# Design review: a minibinder against an immunity protein 35 domain-containing protein

The target, from Micromonosporaceae and possibly one domain of a larger protein: MTVDLAEARDRAADKLRELQDPATPLRLSDDPPDEYAWCWVFGFNTERWFRTGELTDGAVSGPVVVDKDGGAVWIAPSAPPLERWLNVHAAERGLGPVPVPEAGDPW

The starting design, an 83-residue minibinder: SLLGSMSREELRKLVRVLLIEHGKDGRPALGRAYEKAKSEEEREKLIDKLVEAIKERNPNLVFIFPPEDLEYYVNLAKKIKRQ

Computed backbone of the complex, before any changes:
């Protein structure tokens, strides 16, 4: 089963609904997701942050990832670079790796 | 929670690491705010703002950390010399 973008967005939104505290709803960014060979990556934040832009109204998290094959939805760690975590997941699923940008140096 | 039990000084180190690391990715709003700051004074104000929100348990601020994030950021914060 191959998930298209519209279904991927719906699944990502459902994942946020599962994760959220109802008092602090989460919402996908309206920006286009990043697309990789085997997944889409969606940004998200709190509904309140989208209204206010206040740093302390927001969510601190990695992005929502939706696999194209099978439609699995997961939250990636936020520690950079994202592609490292995509490749951990790809190896577990027998998927091809994605290119990793030149690493930012550790501290 | 772990964040709520940390001292103010521990939180300052952790928050600084969070802001800097998120800036490297370019996606998280936290990192963009830190990189847009025009001075170290503004960056310190951002750190203090987040630390206060955490200590006050501001319900509008949400952390969604897989175990890998918590381990990564805590270990990096330990490497920071006293500020």
């Amino acid at each position: 089963m191959t998930v298209d973008l519209a279904e991927a967005r719906d699944r990502a939104a459902d994942k946020l609904r599962e994760l959220q505290d109802p008092a602090t709803p989460l919402r996908l960014s309206d920006d286009p997701p990043d697309e990789y060979a085997w997944c889409w990556v969606f940004g998200f934040n709190t509904e309140r942050w989208f209204r206010t832009g206040e740093l302390t109204d927001g969510a601190v998290s990695g992005p929502v990832v939706v696999d194209k094959d099978g439609g699995a939805v997961w939250i990636a760690p936020s520690a950079p670079p994202l592609e490292r975590w995509l490749n951990v997941h790809a190896a577990e699923r027998g998927l091809g790796p994605v290119p990793v940008p030149e690493a930012g140096d550790p501290w | 929670s772990l964040l709520g039990s940390m001292s103010r000084e521990e939180l300052r180190k952790l928050v600084r690491v969070l802001l800097i690391e998120h800036g490297k990715d370019g996606r998280p709003a936290l990192g963009r705010a830190y990189e847009k700051a025009k001075s170290e004074e503004e960056r310190e104000k951002l750190i203090d703002k987040l630390v206060e929100a955490i200590k006050e348990r501001n319900p509008n601020l949400v952390f969604i950390f897989p175990p890998e994030d918590l381990e990564y950021y805590v270990n990096l914060a330990k490497k920071i010399k006293r500020q």

The site has three parts. Binder helices 2 and 3 rest against target W49 and the short helix around L55 and T56. The binder loop from N60 to P66 follows target residues T56 to S61, pairing backbone with backbone. Binder helices 1 and 4 meet the target's P77–P80 loop and its terminal W107.

Every structure and outcome here is a computed prediction, not a laboratory measurement. Each step makes one change to the current lead, which at first is the starting design.

## Step 1: P66M

Binder P66, at the end of the central loop, rests on target P77. At first look, P66M seems neutral for predicted binding and is not kept. Methionine touches target I75 as well as P77, and binder R32 gains a salt bridge to target D31. The added contact may be offset by the loss of proline's rigidity.

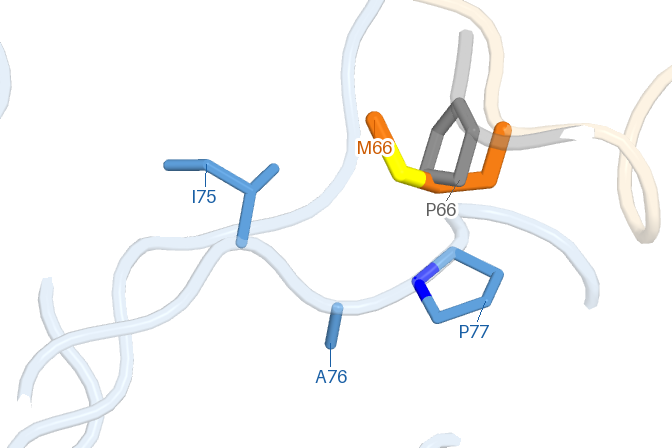
P66M beside target I75, A76 and P77, with the old side chain gray, the new one orange and target residues blue. Dashes in these pictures mark polar contacts in a single prediction; the text goes by what most predictions agree on, which may be fewer bonds.

## Step 2: L50Q

Binder L50, in helix 3, packs against target L55. The L50Q variant is predicted to be a far worse binder than the current lead. It cannot be placed reliably on the target. A polar amide probably disrupts a hydrophobic contact, and may also unsettle the binder's own helix packing.

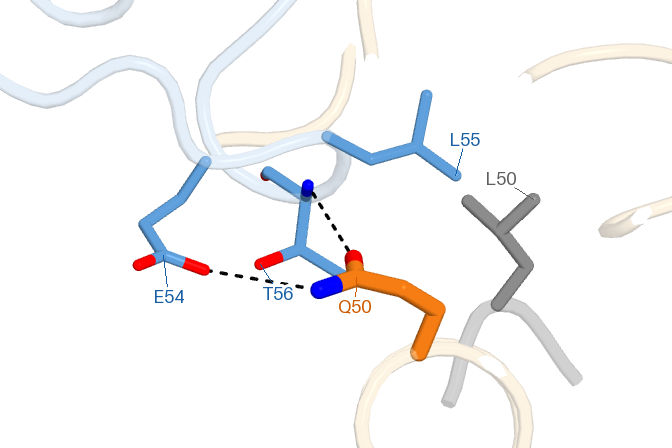
L50Q with target E54, L55 and T56.

## Step 3: N60E

Binder N60, in the central loop, touches target R48 and D57 and hydrogen-bonds to the latter. N60E greatly weakens predicted binding. Glutamate makes no lasting contact with the target. Its side chain cannot donate a hydrogen bond, and repulsion from D57 plausibly outweighs any attraction to R48.

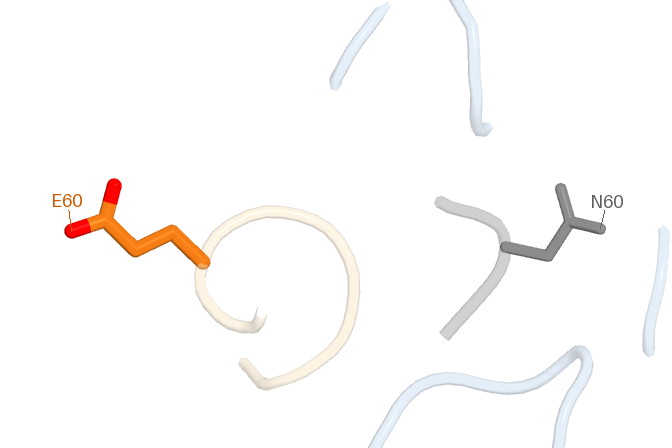
N60E, with the old binder laid onto the new pose and no target residue near enough to draw.

## Step 4: V62L

Binder V62 sits against target T24 and A59, while its backbone pairs with target G58 and V60. With V62L, the binder is expected to hold the target far less well than the current lead. Leucine only grazes V60. Binder I64 picks up target L26 and A59, but binder N60 loses target R48 and binder L61 loses target T56. Leucine's different shape appears to displace the loop.

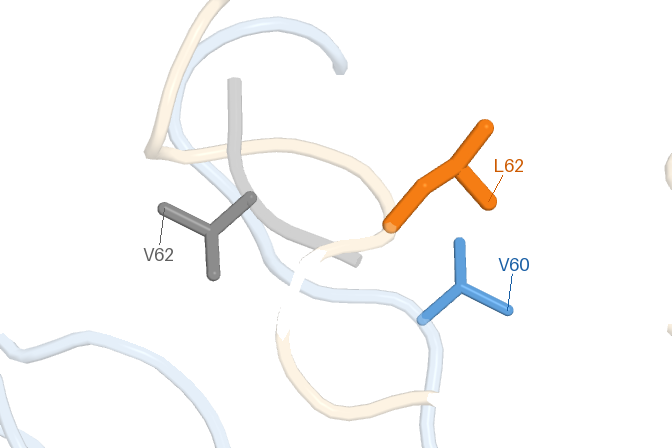
V62L near target V60, with the old binder laid onto the new pose.

## Step 5: V62N

The same valine, lying against target T24 and A59, now becomes asparagine. V62N seems to hurt predicted binding severely. No dependable bound arrangement emerges. Asparagine is close to valine in size, so the likely losses are a nonpolar surface and the β-branching that favors an extended backbone.

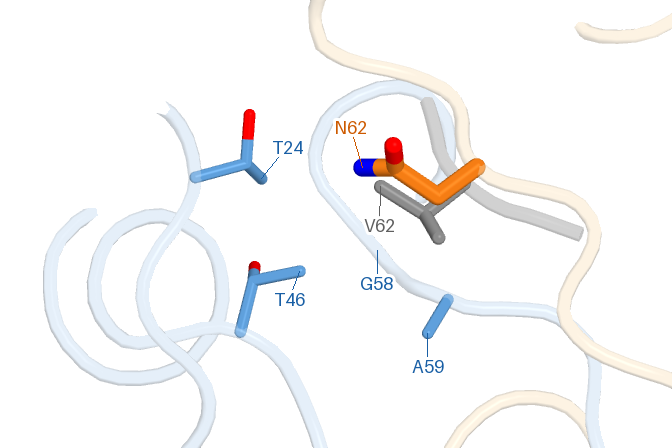
V62N with target T24, T46, G58 and A59.

## Step 6: Y72I

Binder Y72, in helix 4, lies on target A79. The Y72I variant is modelled as a worse binder than the current lead. Isoleucine touches target W85 instead, and the pose shifts. Binder E21 and H22 lose their hydrogen bonds to target W107 and S78. Some packing appears elsewhere, but binder D25 approaches the like-charged target D31. The tyrosine ring may help set the docking angle.

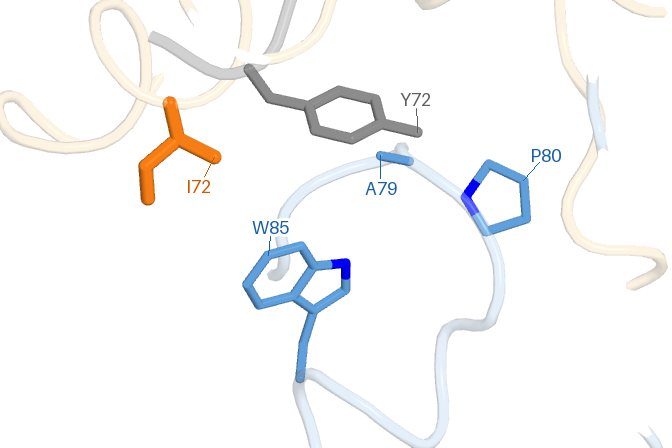
Y72I with target A79, P80 and W85.

## Step 7: L61S

Binder L61, in the central loop, packs against target T56 and shares a backbone hydrogen bond with it. The binder bearing L61S is predicted to stick far more weakly than the current lead. Its position on the target becomes uncertain. Serine has the same backbone groups, which suggests that leucine's nonpolar bulk holds them in place.

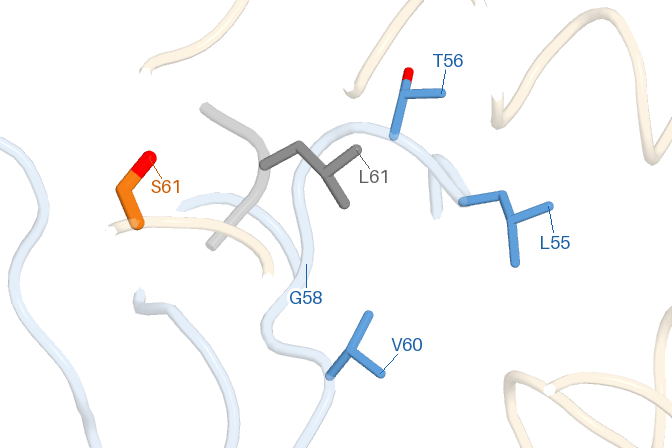
L61S laid onto the earlier design's pose, with target L55, T56, G58 and V60.

## Step 8: V17L

Binder V17, in helix 1, contacts target W107. V17L sharply weakens computed binding. Leucine still touches the tryptophan, but the hydrogen bonds from binder E21 to target W107 and from binder H22 to target S78 disappear, and packing shifts around binder I64. The larger side chain probably crowds the indole ring.

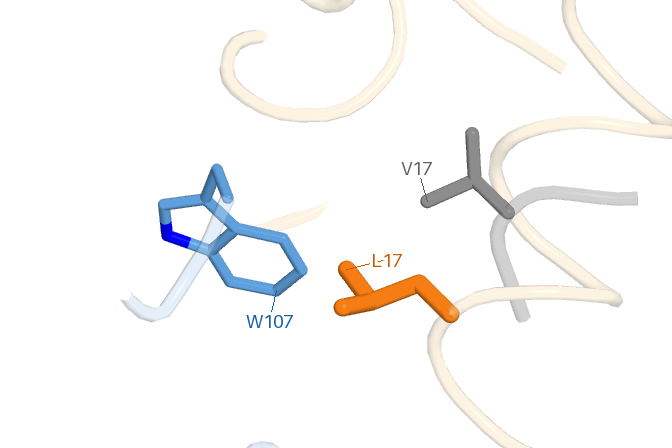
V17L beside target W107.

## Step 9: I64V

Binder I64, in the central loop, packs against target F44 and S61, and its backbone hydrogen-bonds to target V60 and S61. I64V appears to hurt predicted binding. Valine keeps F44 and the V60 bond and touches target L26, but gives up S61. Binder D69 also loses its bond to the backbone of target A79. The shorter side chain may underfill this hydrophobic patch.

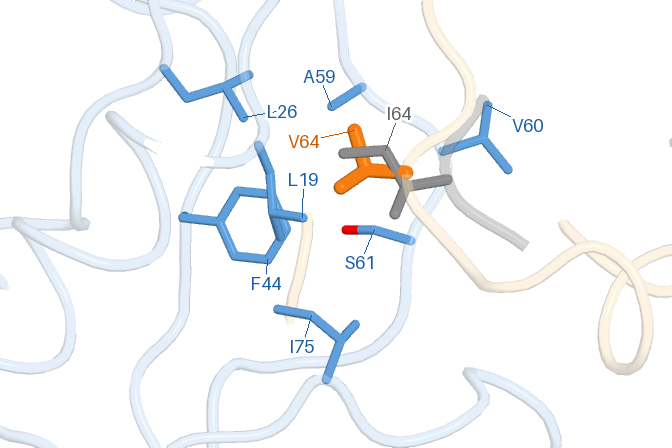
I64V among target L19, L26, F44, V60, S61 and I75.

## Step 10: I64R

Arginine now replaces the isoleucine that rests on target F44 and S61. The I64R variant is computed to be a far poorer binder than the current lead. The complex has no reliable pose. A long, charged side chain is probably costly to bury here, much more so than a slightly undersized valine.

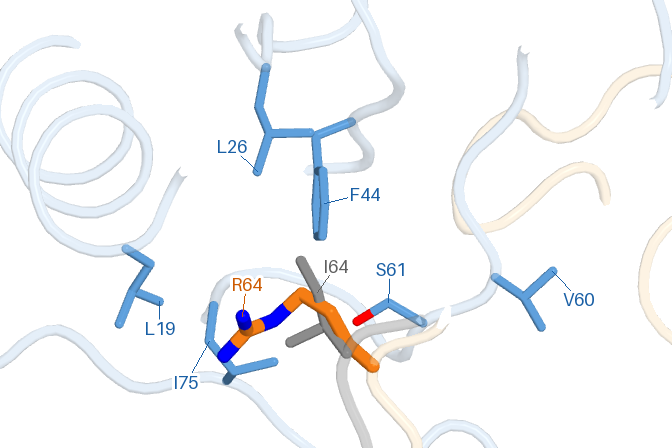
I64R among target L19, L26, F44, V60, S61 and I75.

## Step 11: I80V

Binder I80, just beyond helix 4, leans on target W107. I80V improves predicted binding, and the variant becomes the current lead. Valine retains the tryptophan contact. Binder K24 gains target P80, while binder L46 leaves target L55. A smaller side chain may let the binder settle more comfortably around W107, though the contacts do not establish this.

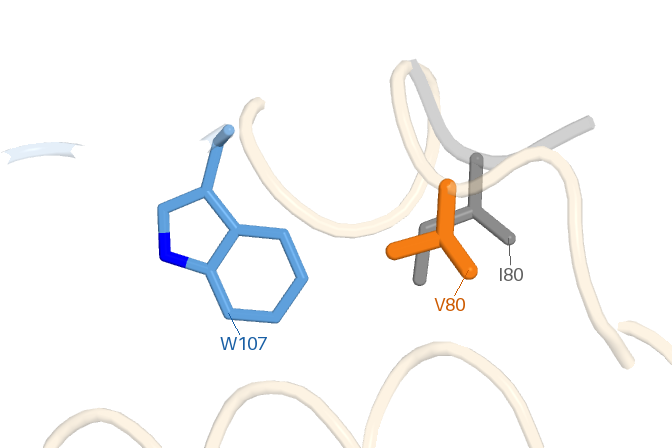
I80V beside target W107.

## Step 12: V62K

In the lead, now carrying I80V, binder V62 still touches target T24 and A59 and pairs with target G58 and V60. The binder bearing V62K is expected to stick less well than the current lead. Lysine preserves those contacts and adds a salt bridge to target D21, while binder E68 loses target P77. The charge pair probably does not repay the loss of valine's compact, β-branched shape.

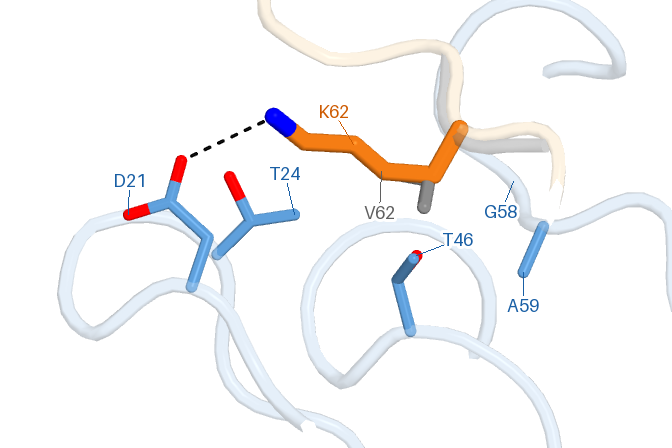
V62K with target D21, T24, T46, G58 and A59.

## Step 13: R12E

Binder R12, in helix 1, has no consistent contact with the target. R12E seems to lower predicted affinity. Glutamate makes none either, so the contacts do not explain the result. The charge reversal could affect the binder's own helices or its attraction to an acidic target.

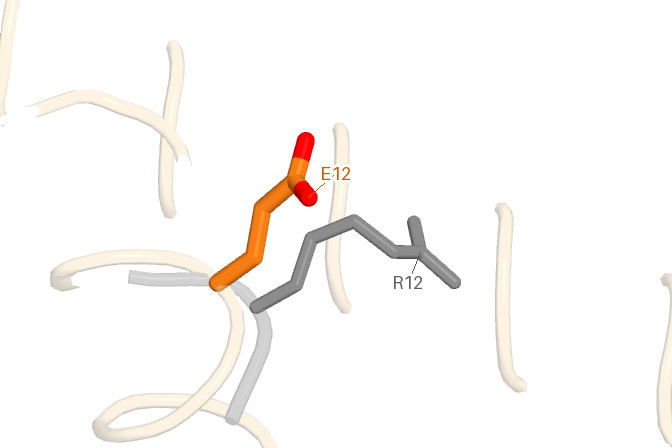
R12E, with no target residue close enough to show.

## Step 14: L76H

Binder L76, in helix 4, packs against target W107. The L76H variant is predicted to be a much worse binder than the current lead. Histidine still meets W107, and binder R32 and L46 pick up target W49 and L55, but binder K24 loses target P80. A flat, polar ring likely fits the indole less well than leucine does.

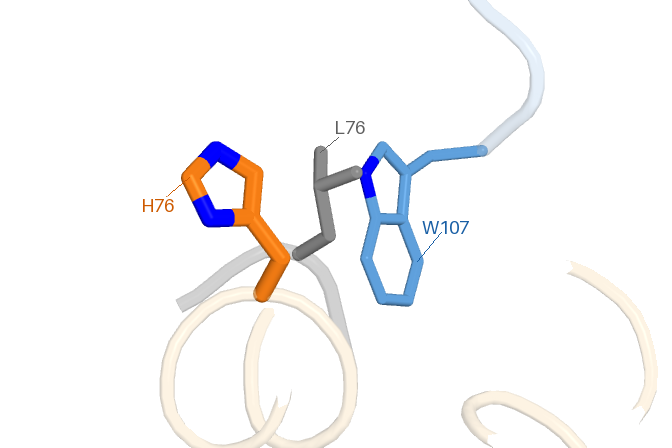
L76H beside target W107.

## Step 15: P66Q

Binder P66, resting on target P77, now becomes glutamine. P66Q strengthens modelled binding and joins I80V in the current lead. Glutamine touches target I75 and P77. Binder Y72 gains target P80, while binder F65 loses target V60. Methionine also reaches I75, without benefit, so that contact alone is no explanation. A polar tip may suit the spot better, although methionine was tried without I80V.

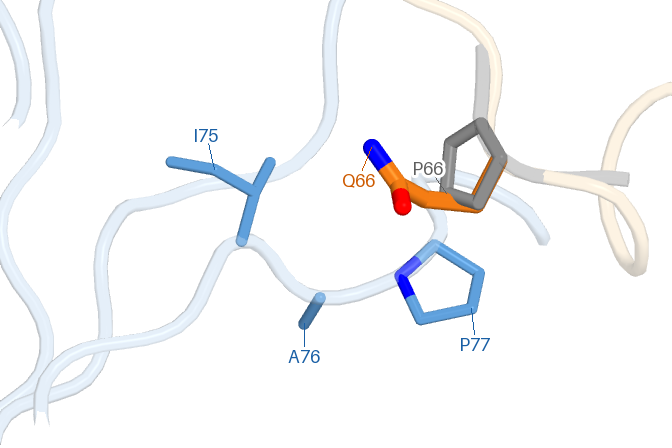
P66Q with target I75, A76 and P77.

## Step 16: E21Y

Binder E21, in helix 1, touches target P80 and hydrogen-bonds to target W107. With E21Y, the binder is predicted to hold on far more weakly than the current lead. Tyrosine packs against target P80 and P106 but lacks the W107 bond. Among other shifts, binder H22 loses its bond to target S78. The bulky ring apparently cannot replace the carboxylate as a partner for the tryptophan.

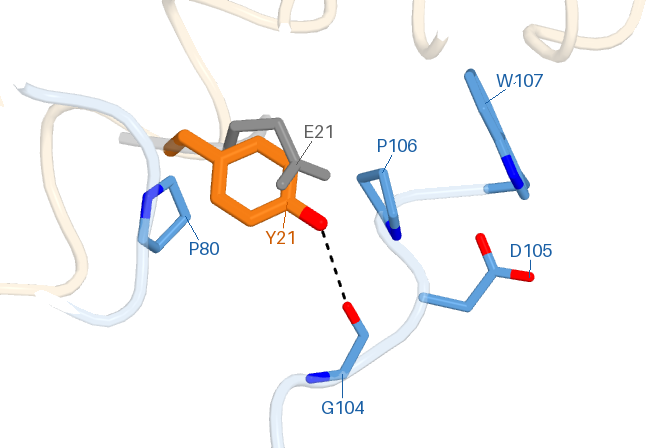
E21Y with target P80, G104, D105, P106 and W107.

## Step 17: M6F

Binder M6, in the loop before helix 1, does not steadily touch the target. M6F seems to damage predicted binding heavily. Phenylalanine also stays off the target, yet binder E21 and H22 lose their bonds to target W107 and S78, and binder K24 leaves target P80. The effect is presumably indirect, perhaps through repacking that moves helix 1.

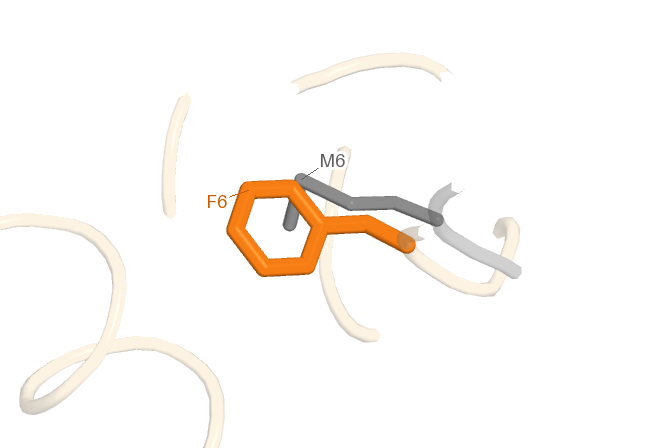
M6F, with the old binder laid onto the new pose and no target residue within drawing range.

## The final design: P66Q+I80V

The best design carries P66Q+I80V. It is predicted to bind far better than the starting design, and its interface is modelled with confidence.

Final sequence: SLLGSMSREELRKLVRVLLIEHGKDGRPALGRAYEKAKSEEEREKLIDKLVEAIKERNPNLVFIFQPEDLEYYVNLAKKVKRQ

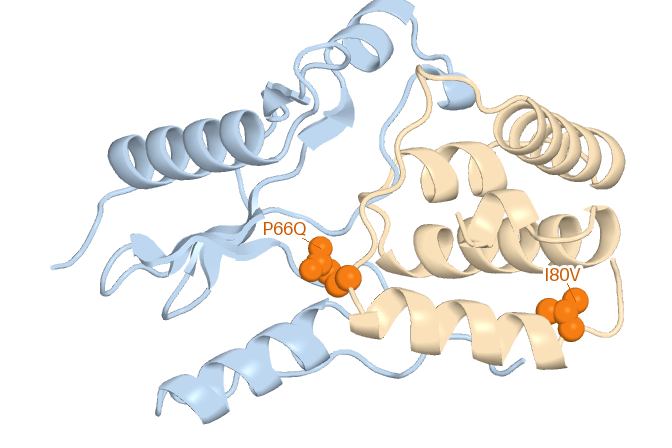
The final complex, with the target pale blue, the binder pale orange and the side chains of P66Q+I80V as orange spheres.

## What this target wants from a binder

The predictions favor an extended binder loop whose backbone pairs with target T56, G58 and V60. Among the residues tried, it does best with asparagine at 60 beside target D57, leucine at 61, compact valine at 62 and isoleucine at 64 against target L19 and F44. Even conservative swaps at 62 and 64 cost predicted affinity, as do charges at 60, 62 and 64. Position 66 is more tolerant, with glutamine favored against target I75 and P77.

Around target W107, the predictions favor closely sized aliphatic side chains: binder V17, L76 and V80, alongside the untested I20. Binder E21 supplies a hydrogen bond there. Its loss, together with that of the bond from binder H22 to target S78, recurs in several poorer variants.

Elsewhere, the favored binder residues are hydrophobic L50 near target L55 and aromatic Y72 on target A79 and P80. Binder D69 and Y73 hydrogen-bond to target S78 and A79, though neither is tested by a change. The predictions argue against polar replacements for the leucines at 50, 61 and 76, and against extra bulk at 17 and 21. They also warn against treating positions off the interface, such as binder M6 and R12, as free to vary.